Tuning a minibinder against a Rotaria major royal jelly protein

A tryptophan, with its broad aromatic ring, sits in a loop between two strands at this site on the major royal jelly protein of an unclassified Rotaria. The target sequence may be just one domain of the protein. All structures and outcomes described here were computed from a structural model and remain unverified by measurement.

Target sequence: MLQNVFLWLLICLKVIADDRLIEVARSSDYQWNGIALTKSKRMFAGFPRALGDVTISVAEISPNNILTPFPGGEWNTFNPTTSSANPENRFVNVNAVFTDSHDNLWVVDAGMIRNQTIRNSAKLVKINLQTNTVERVYYVSSINPPEGFALNDVRIGSHHAFLTESGLGSVVIINLDNGQVRRVLQTHPSTKFVDPTVVRMEGRAVLDEKGQPKRMPNNNL

Starting binder, 64 residues: MSDYKGENFIYSDKEGDIVIVVQIFPNGKIRLIQYDGIVHFLDTKDELQAMARKVMDLWEEENA

Folding the sequences together gives this model.
Amino acid sequence: MLQNVFLWLLICLKVIADDRLIEVARSSDYQWNGIALTKSKRMFAGFPRALGDVTISVAEISPNNILTPFPGGEWNTFNPTTSSANPENRFVNVNAVFTDSHDNLWVVDAGMIRNQTIRNSAKLVKINLQTNTVERVYYVSSINPPEGFALNDVRIGSHHAFLTESGLGSVVIINLDNGQVRRVLQTHPSTKFVDPTVVRMEGRAVLDEKGQPKRMPNNNL
Amino acid sequence: MSDYKGENFIYSDKEGDIVIVVQIFPNGKIRLIQYDGIVHFLDTKDELQAMARKVMDLWEEENA
Repeated sequence: MLQNVFLWLLICLKVIADDRLIEVARSSDYQWNGIALTKSKRMFAGFPRALGDVTISVAEISPNNILTPFPGGEWNTFNPTTSSANPENRFVNVNAVFTDSHDNLWVVDAGMIRNQTIRNSAKLVKINLQTNTVERVYYVSSINPPEGFALNDVRIGSHHAFLTESGLGSVVIINLDNGQVRRVLQTHPSTKFVDPTVVRMEGRAVLDEKGQPKRMPNNNL
Repeated sequence: MSDYKGENFIYSDKEGDIVIVVQIFPNGKIRLIQYDGIVHFLDTKDELQAMARKVMDLWEEENA
């Protein structure tokens, strides 16, 4: 009896202590890897192929936890066993989803599935959430991604996107206005990670008064 | 398989409006995704509590 009460208390233990926040769902379901939430209370998930192939790479999650492929069209139809599939206009291996304050969903497509490079598939996709359509695709082909290149996570600034490239250990910087792409190798060769959350101006991090990376104000995103 | 799996926790205000999503990964990393899509990368439970309170304060200020 006491063991059961203890187990019930552990199961019901709040992750967040603030009583104004009510836990409405929790999921240990590995289908939900990347989650993005919008001001209009829409929720999106990304499903990478790291642990196995998936039938949906990006989904909208309804309040009743129903998954709908998002966006429409051919975006969620990539089949790695079919040689005729066009990877350029389909989600191949979605490592991250991200929403900004301007009602856009950003999707990071890695360029590699489980150590197998998928040529012409590495991209950052901007989806307009007012129209539910892809507004722009930022391909990284101009930097000639080497074998093993894999985009992972993203931060969206006012004029640049900063993506971690976890396969070879670099950062990819995309000019969102003109589509120009740069690749910068990490300064610490033994690590393959640079924190892309930092807003940067002319290569320097913008810091708040506490010395922390500055978060963009709502009206600037 | 479990090494890549994150646990997701979805929180609302008292009205049922979604305010944050918390992701906790096996390596101890924490992501807090706030209602407007901003993502915070956190390393400790203390950081999570502080950020959740700050985001809830912002939510209440914007929806007062």

The binder's first strand paired with the target's backbone between I22 and D29, placing binder N8 and I10 against the tryptophan, W32. The binder's helix lay over target I16, R20 and L21. Each round applied substitutions to the best design so far, initially this one.

Round 1 combined E7M and D57Y, and predicted binding stayed about the same. In the first strand, M7 kept the glutamate's contact with target S28 and also reached I11 and S27. In the helix, Y57 gave up the aspartate's salt bridge to target R20, and the pose shifted. Gains and losses may have cancelled. Neither substitution was kept.

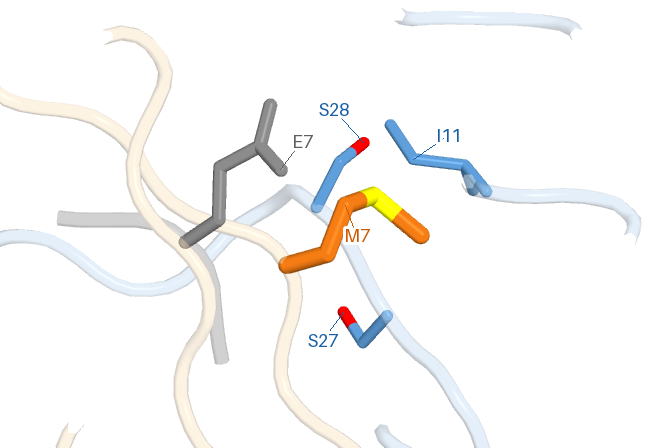
E7M beside target I11, S27 and S28, with the old side chain gray, the new one orange and target residues blue. The close-ups each come from a single predicted structure, whose polar contacts are dashed; the text counts only contacts that most of the models share.

In round 2, M1E and K54R left the prediction essentially level and were set aside. Neither the binder's first residue nor helix position 54 had steady target contact before or after, which probably explains the indifference.

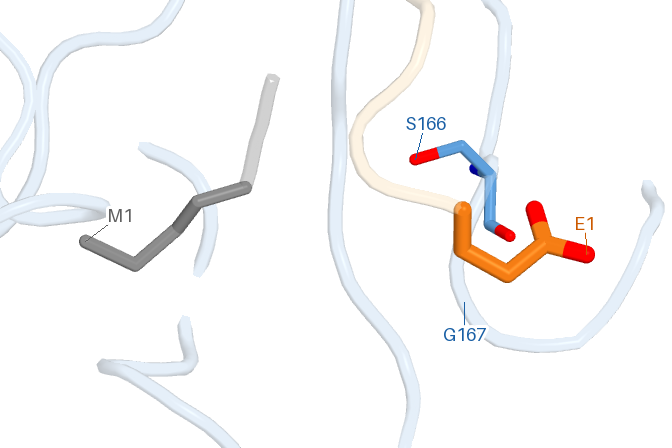
M1E near target S166 and G167, with the old binder laid onto the new pose.

Round 3 paired M1L with I10V and came out about even in the prediction. L1 only grazed target A50 and L51. V10, one carbon smaller than isoleucine, kept the backbone hydrogen bonds and packing with target V24 and A25, along with the M43 contact, but lost W32. The starting design remained the best so far.

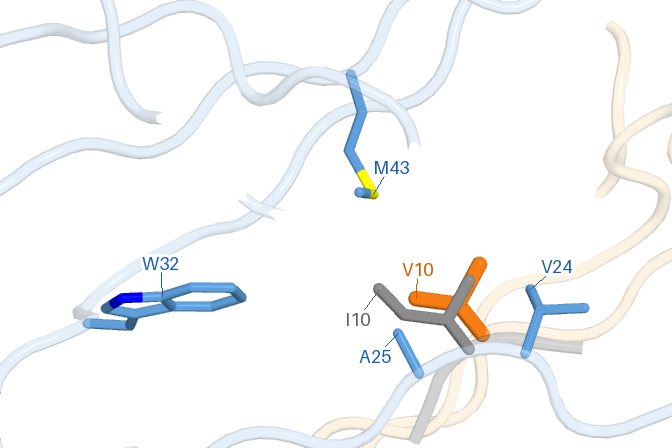
I10V among target V24, A25, W32 and M43.

Round 4 tested I10V alone, again with no appreciable change in predicted binding. In a shifted pose, valine retained all the isoleucine's partners, including target W32. Either branched hydrophobic residue seemed to suit this strand position, and I10 stayed.

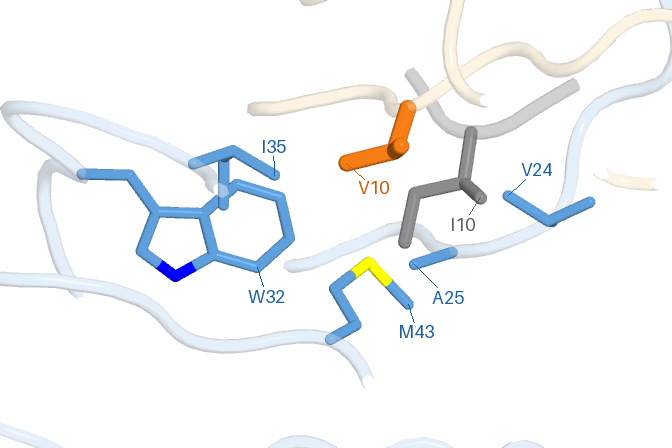
I10V with target V24, A25, W32, I35 and M43.

R31M, in round 5, was predicted to diminish binding. The arginine, in the binder's third strand, had only brushed target D153, yet with methionine the model could not place the binder reliably. Its charge may have mattered, but so faint a contact does not explain the loss. R31 was retained.

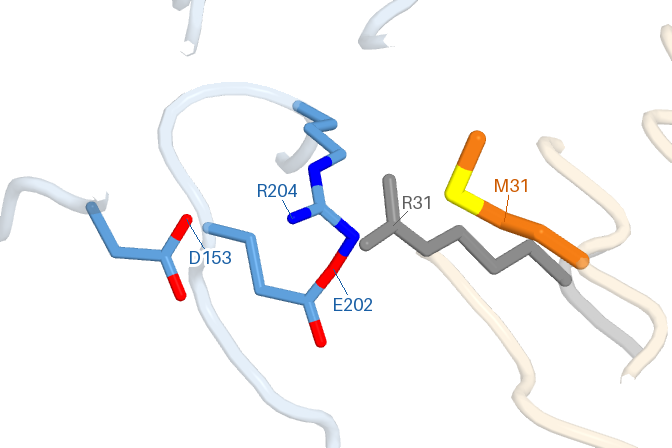
R31M near target D153, E202 and R204.

Round 6 introduced K14R and L48F, which came out far behind in the prediction and were dropped. Binder K14, in a loop, had rested on target I22, and helix residue L48 on target I16. The variant had no dependable pose. A rigid phenyl ring may have crowded I16, though the arginine could also have been responsible.

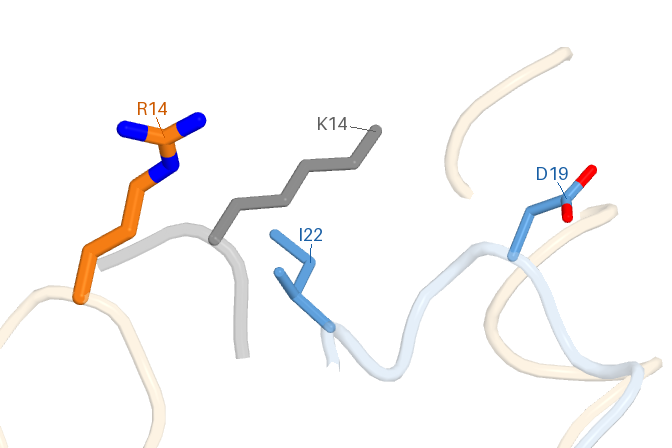
K14R near target D19 and I22, with the variant laid onto the earlier pose.

With S2D and Y4N, round 7 was predicted to bind much more tightly. Position 2 had no steady contact in either form. In the same N-terminal loop, Y4 had leaned on target L51, whereas N4 touched both Y30 and L51 and formed a backbone hydrogen bond with target Q31. The pose shifted, and binder E7 and Q23 gained hydrogen bonds to target S28 and Q31, respectively. The smaller residue plausibly let the backbone settle closer, although its effect was not separated from that of S2D. This became the best design so far.

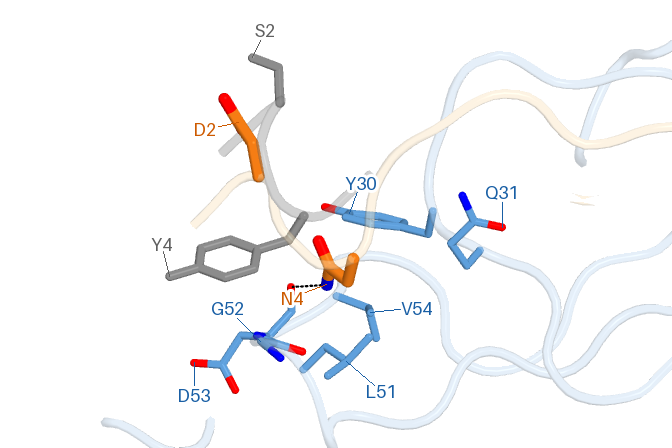
Y4N and S2D, shown with target Y30, Q31, L51, G52 and D53 and the old binder laid onto the new pose.

Round 8 brought Y11F and V19M, predicted to diminish binding sharply. Without the tyrosine's hydroxyl, first-strand F11 lost the hydrogen bond to target E23 and exchanged contact with I16 for L13. Second-strand M19 touched target L21, as valine had. In the shifted pose, binder I20 and L48 also left target I16, so looser packing there may have been the cost. Both were discarded.

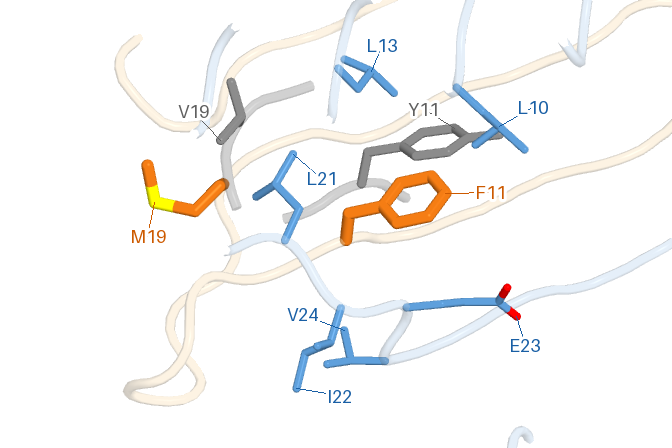
Y11F and V19M with target L13, L21, I22 and E23, the old binder laid onto the new pose.

Round 9 made a single substitution, I20L, and fell far behind in the prediction. The second-strand isoleucine had nestled against target I16 and L21, while leucine yielded no trustworthy pose. The two are the same size, but isoleucine branches nearer the backbone and favors strands, so shape may have mattered. I20 stayed.

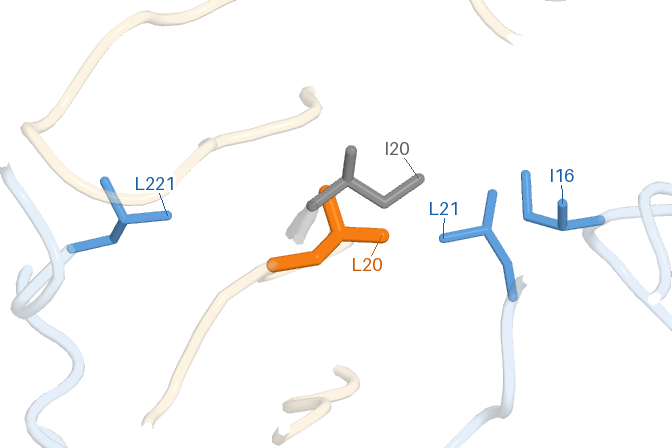
I20L near target I16 and L21, with the variant laid onto the earlier pose.

In round 10, N4Y and Q49N were predicted to bind much more weakly and were not adopted. The restored tyrosine lost the asparagine's contacts with target Y30, Q31 and L51 and merely skimmed N33. In the helix, Q49 had hydrogen-bonded to the backbone of target V15 and A17 and touched I16, but the shorter N49 reached only A17. The pose moved, and either loss could have contributed.

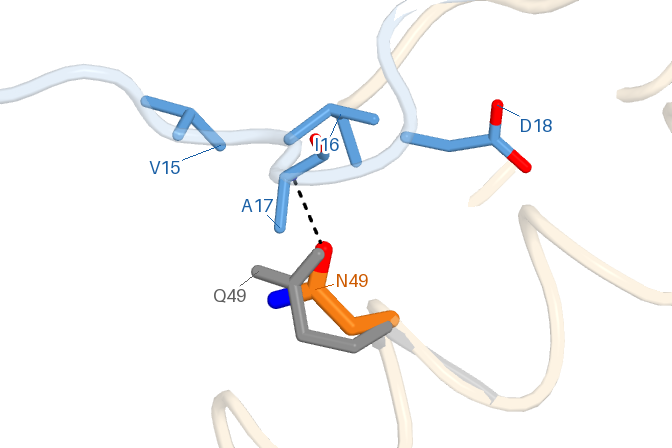
Q49N beside target V15, I16 and A17, with the old binder laid onto the new pose.

Y35H and M56E followed in round 11, with a large predicted drop in binding. Loop residue Y35 had scarcely met target N218 and L221, while helix residue M56 had lain against R20 and L21. The variant's placement was uncertain. A charge beside the leucine may have been unfavorable, but the histidine could not be ruled out. Neither was carried forward.

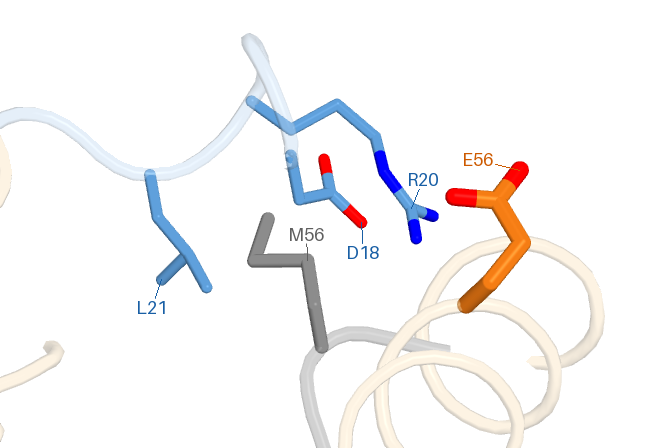
M56E near target D18, R20 and L21, with the variant laid onto the earlier pose.

Round 12 tried Q23N, which was predicted to boost binding greatly. The second-strand glutamine had hydrogen-bonded to target Q31 and the backbone of W32. Asparagine, one methylene shorter, kept the W32 bond and packed against Q31 instead. Binder N8 gained a hydrogen bond to the target's D29 backbone, F9 gained one from its own backbone to W32, and F25 reached L51, although I20 left I16. The shorter amide apparently allowed a closer fit around the tryptophan's loop. This variant became the best design so far.

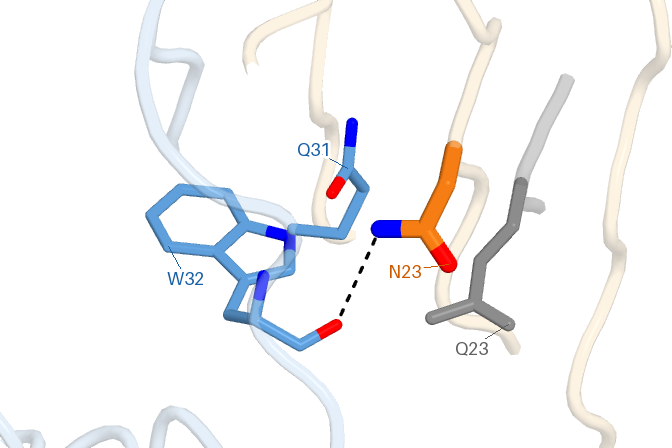
Q23N beside target Q31 and W32.

G6V with M56V, in round 13, came out far behind in the prediction. First-strand V6 kept the glycine's backbone bond to target D29 and added contact with Q31, while V56 still touched R20 and L21. However, the pose shifted and binder N8 lost hydrogen bonds to the backbone of target S27 and D29. Added bulk at position 6 may have disturbed that network, or valine may have suited the helix poorly. Both were rejected.

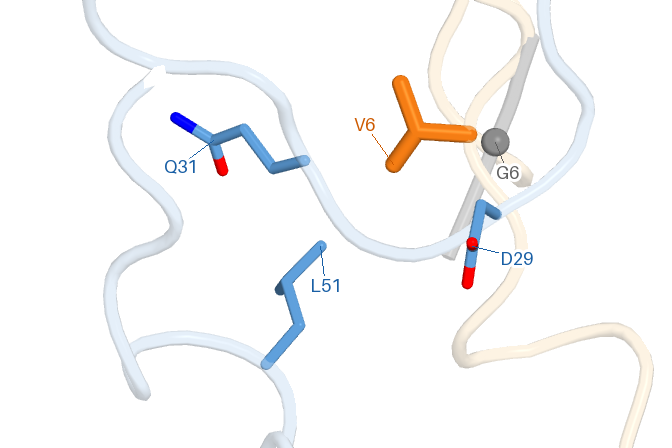
G6V near target D29, Q31 and L51, with the old binder laid onto the new pose.

Round 14 joined two loop substitutions, I18A and D36N, and was predicted to bind far more weakly. Binder I18 had touched target L37, while D36 had no steady partner. No convincing pose emerged, and neither was kept. Trimming away a hydrophobic contact was one possible cause.

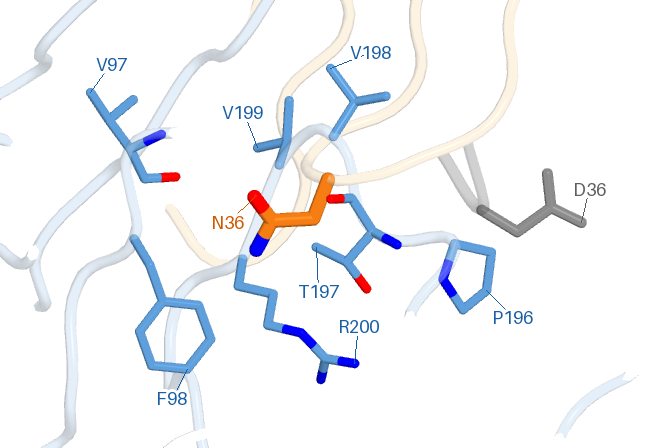
D36N near target V97, F98 and P196 to R200, with the variant laid onto the earlier pose.

Round 15 made I38F, predicted to diminish binding substantially. This fourth-strand position had lacked steady contact, and phenylalanine reached target N218. But the pose shifted, separating binder F9 from target V15 and W32, and binder I33 from target N33. The new peripheral contact seemingly came at the central interface's expense, so I38 remained.

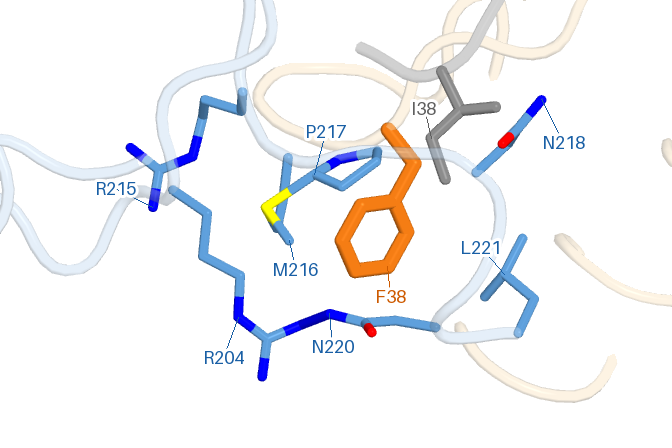
I38F near target R215, M216, P217, N218 and L221.

In round 16, F25Q and Q34Y came out behind in the prediction and were left out. Second-strand F25 had rested on target Q31 and L51, and glutamine replaced that packing with a hydrogen bond to Q31. Position 34 made no steady contact either way. Losing the ring against L51 was the likelier cause, though it was not tested alone.

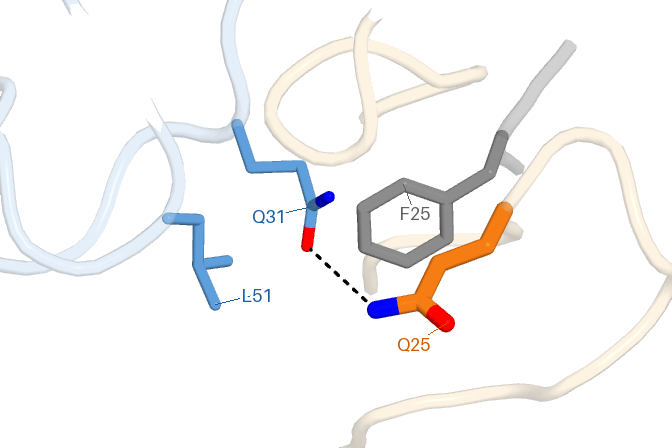
F25Q beside target Q31 and L51.

The best design overall was that of round 12, carrying S2D, Y4N and Q23N. It came out far ahead of the start in the prediction, with a confidently modelled interface.

Final binder: MDDNKGENFIYSDKEGDIVIVVNIFPNGKIRLIQYDGIVHFLDTKDELQAMARKVMDLWEEENA

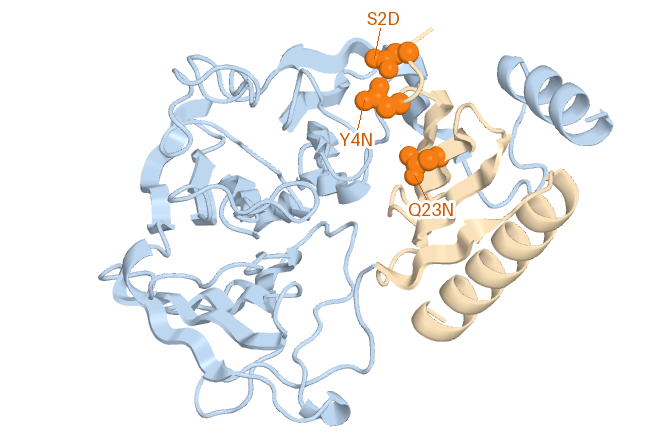
The final complex, with the target pale blue, the binder pale orange and side chains that differ from the start as orange spheres.

For this target, the predictions favor a binder whose first strand pairs with target I22 to D29, with N8 supplying hydrogen bonds and a branched hydrophobic residue at position 10 facing target V24, W32 and M43. Around the tryptophan's loop they favor short amides: asparagine at binder position 23 and, less certainly, at position 4, where it arrived with D2. They also support keeping binder R31 and an aromatic residue at position 25.

At target I16 and L21, the favored designs offered nonpolar surface from binder Y11, V19, L48 and M56, with Q49 long enough to reach the target's backbone. The predictions argue against leucine at binder position 20, methionine at 31 and phenylalanine at 38. More tentatively, since these changes came in pairs, they discourage bulk at 6 or 48, alanine at 18, and glutamate or valine at 56.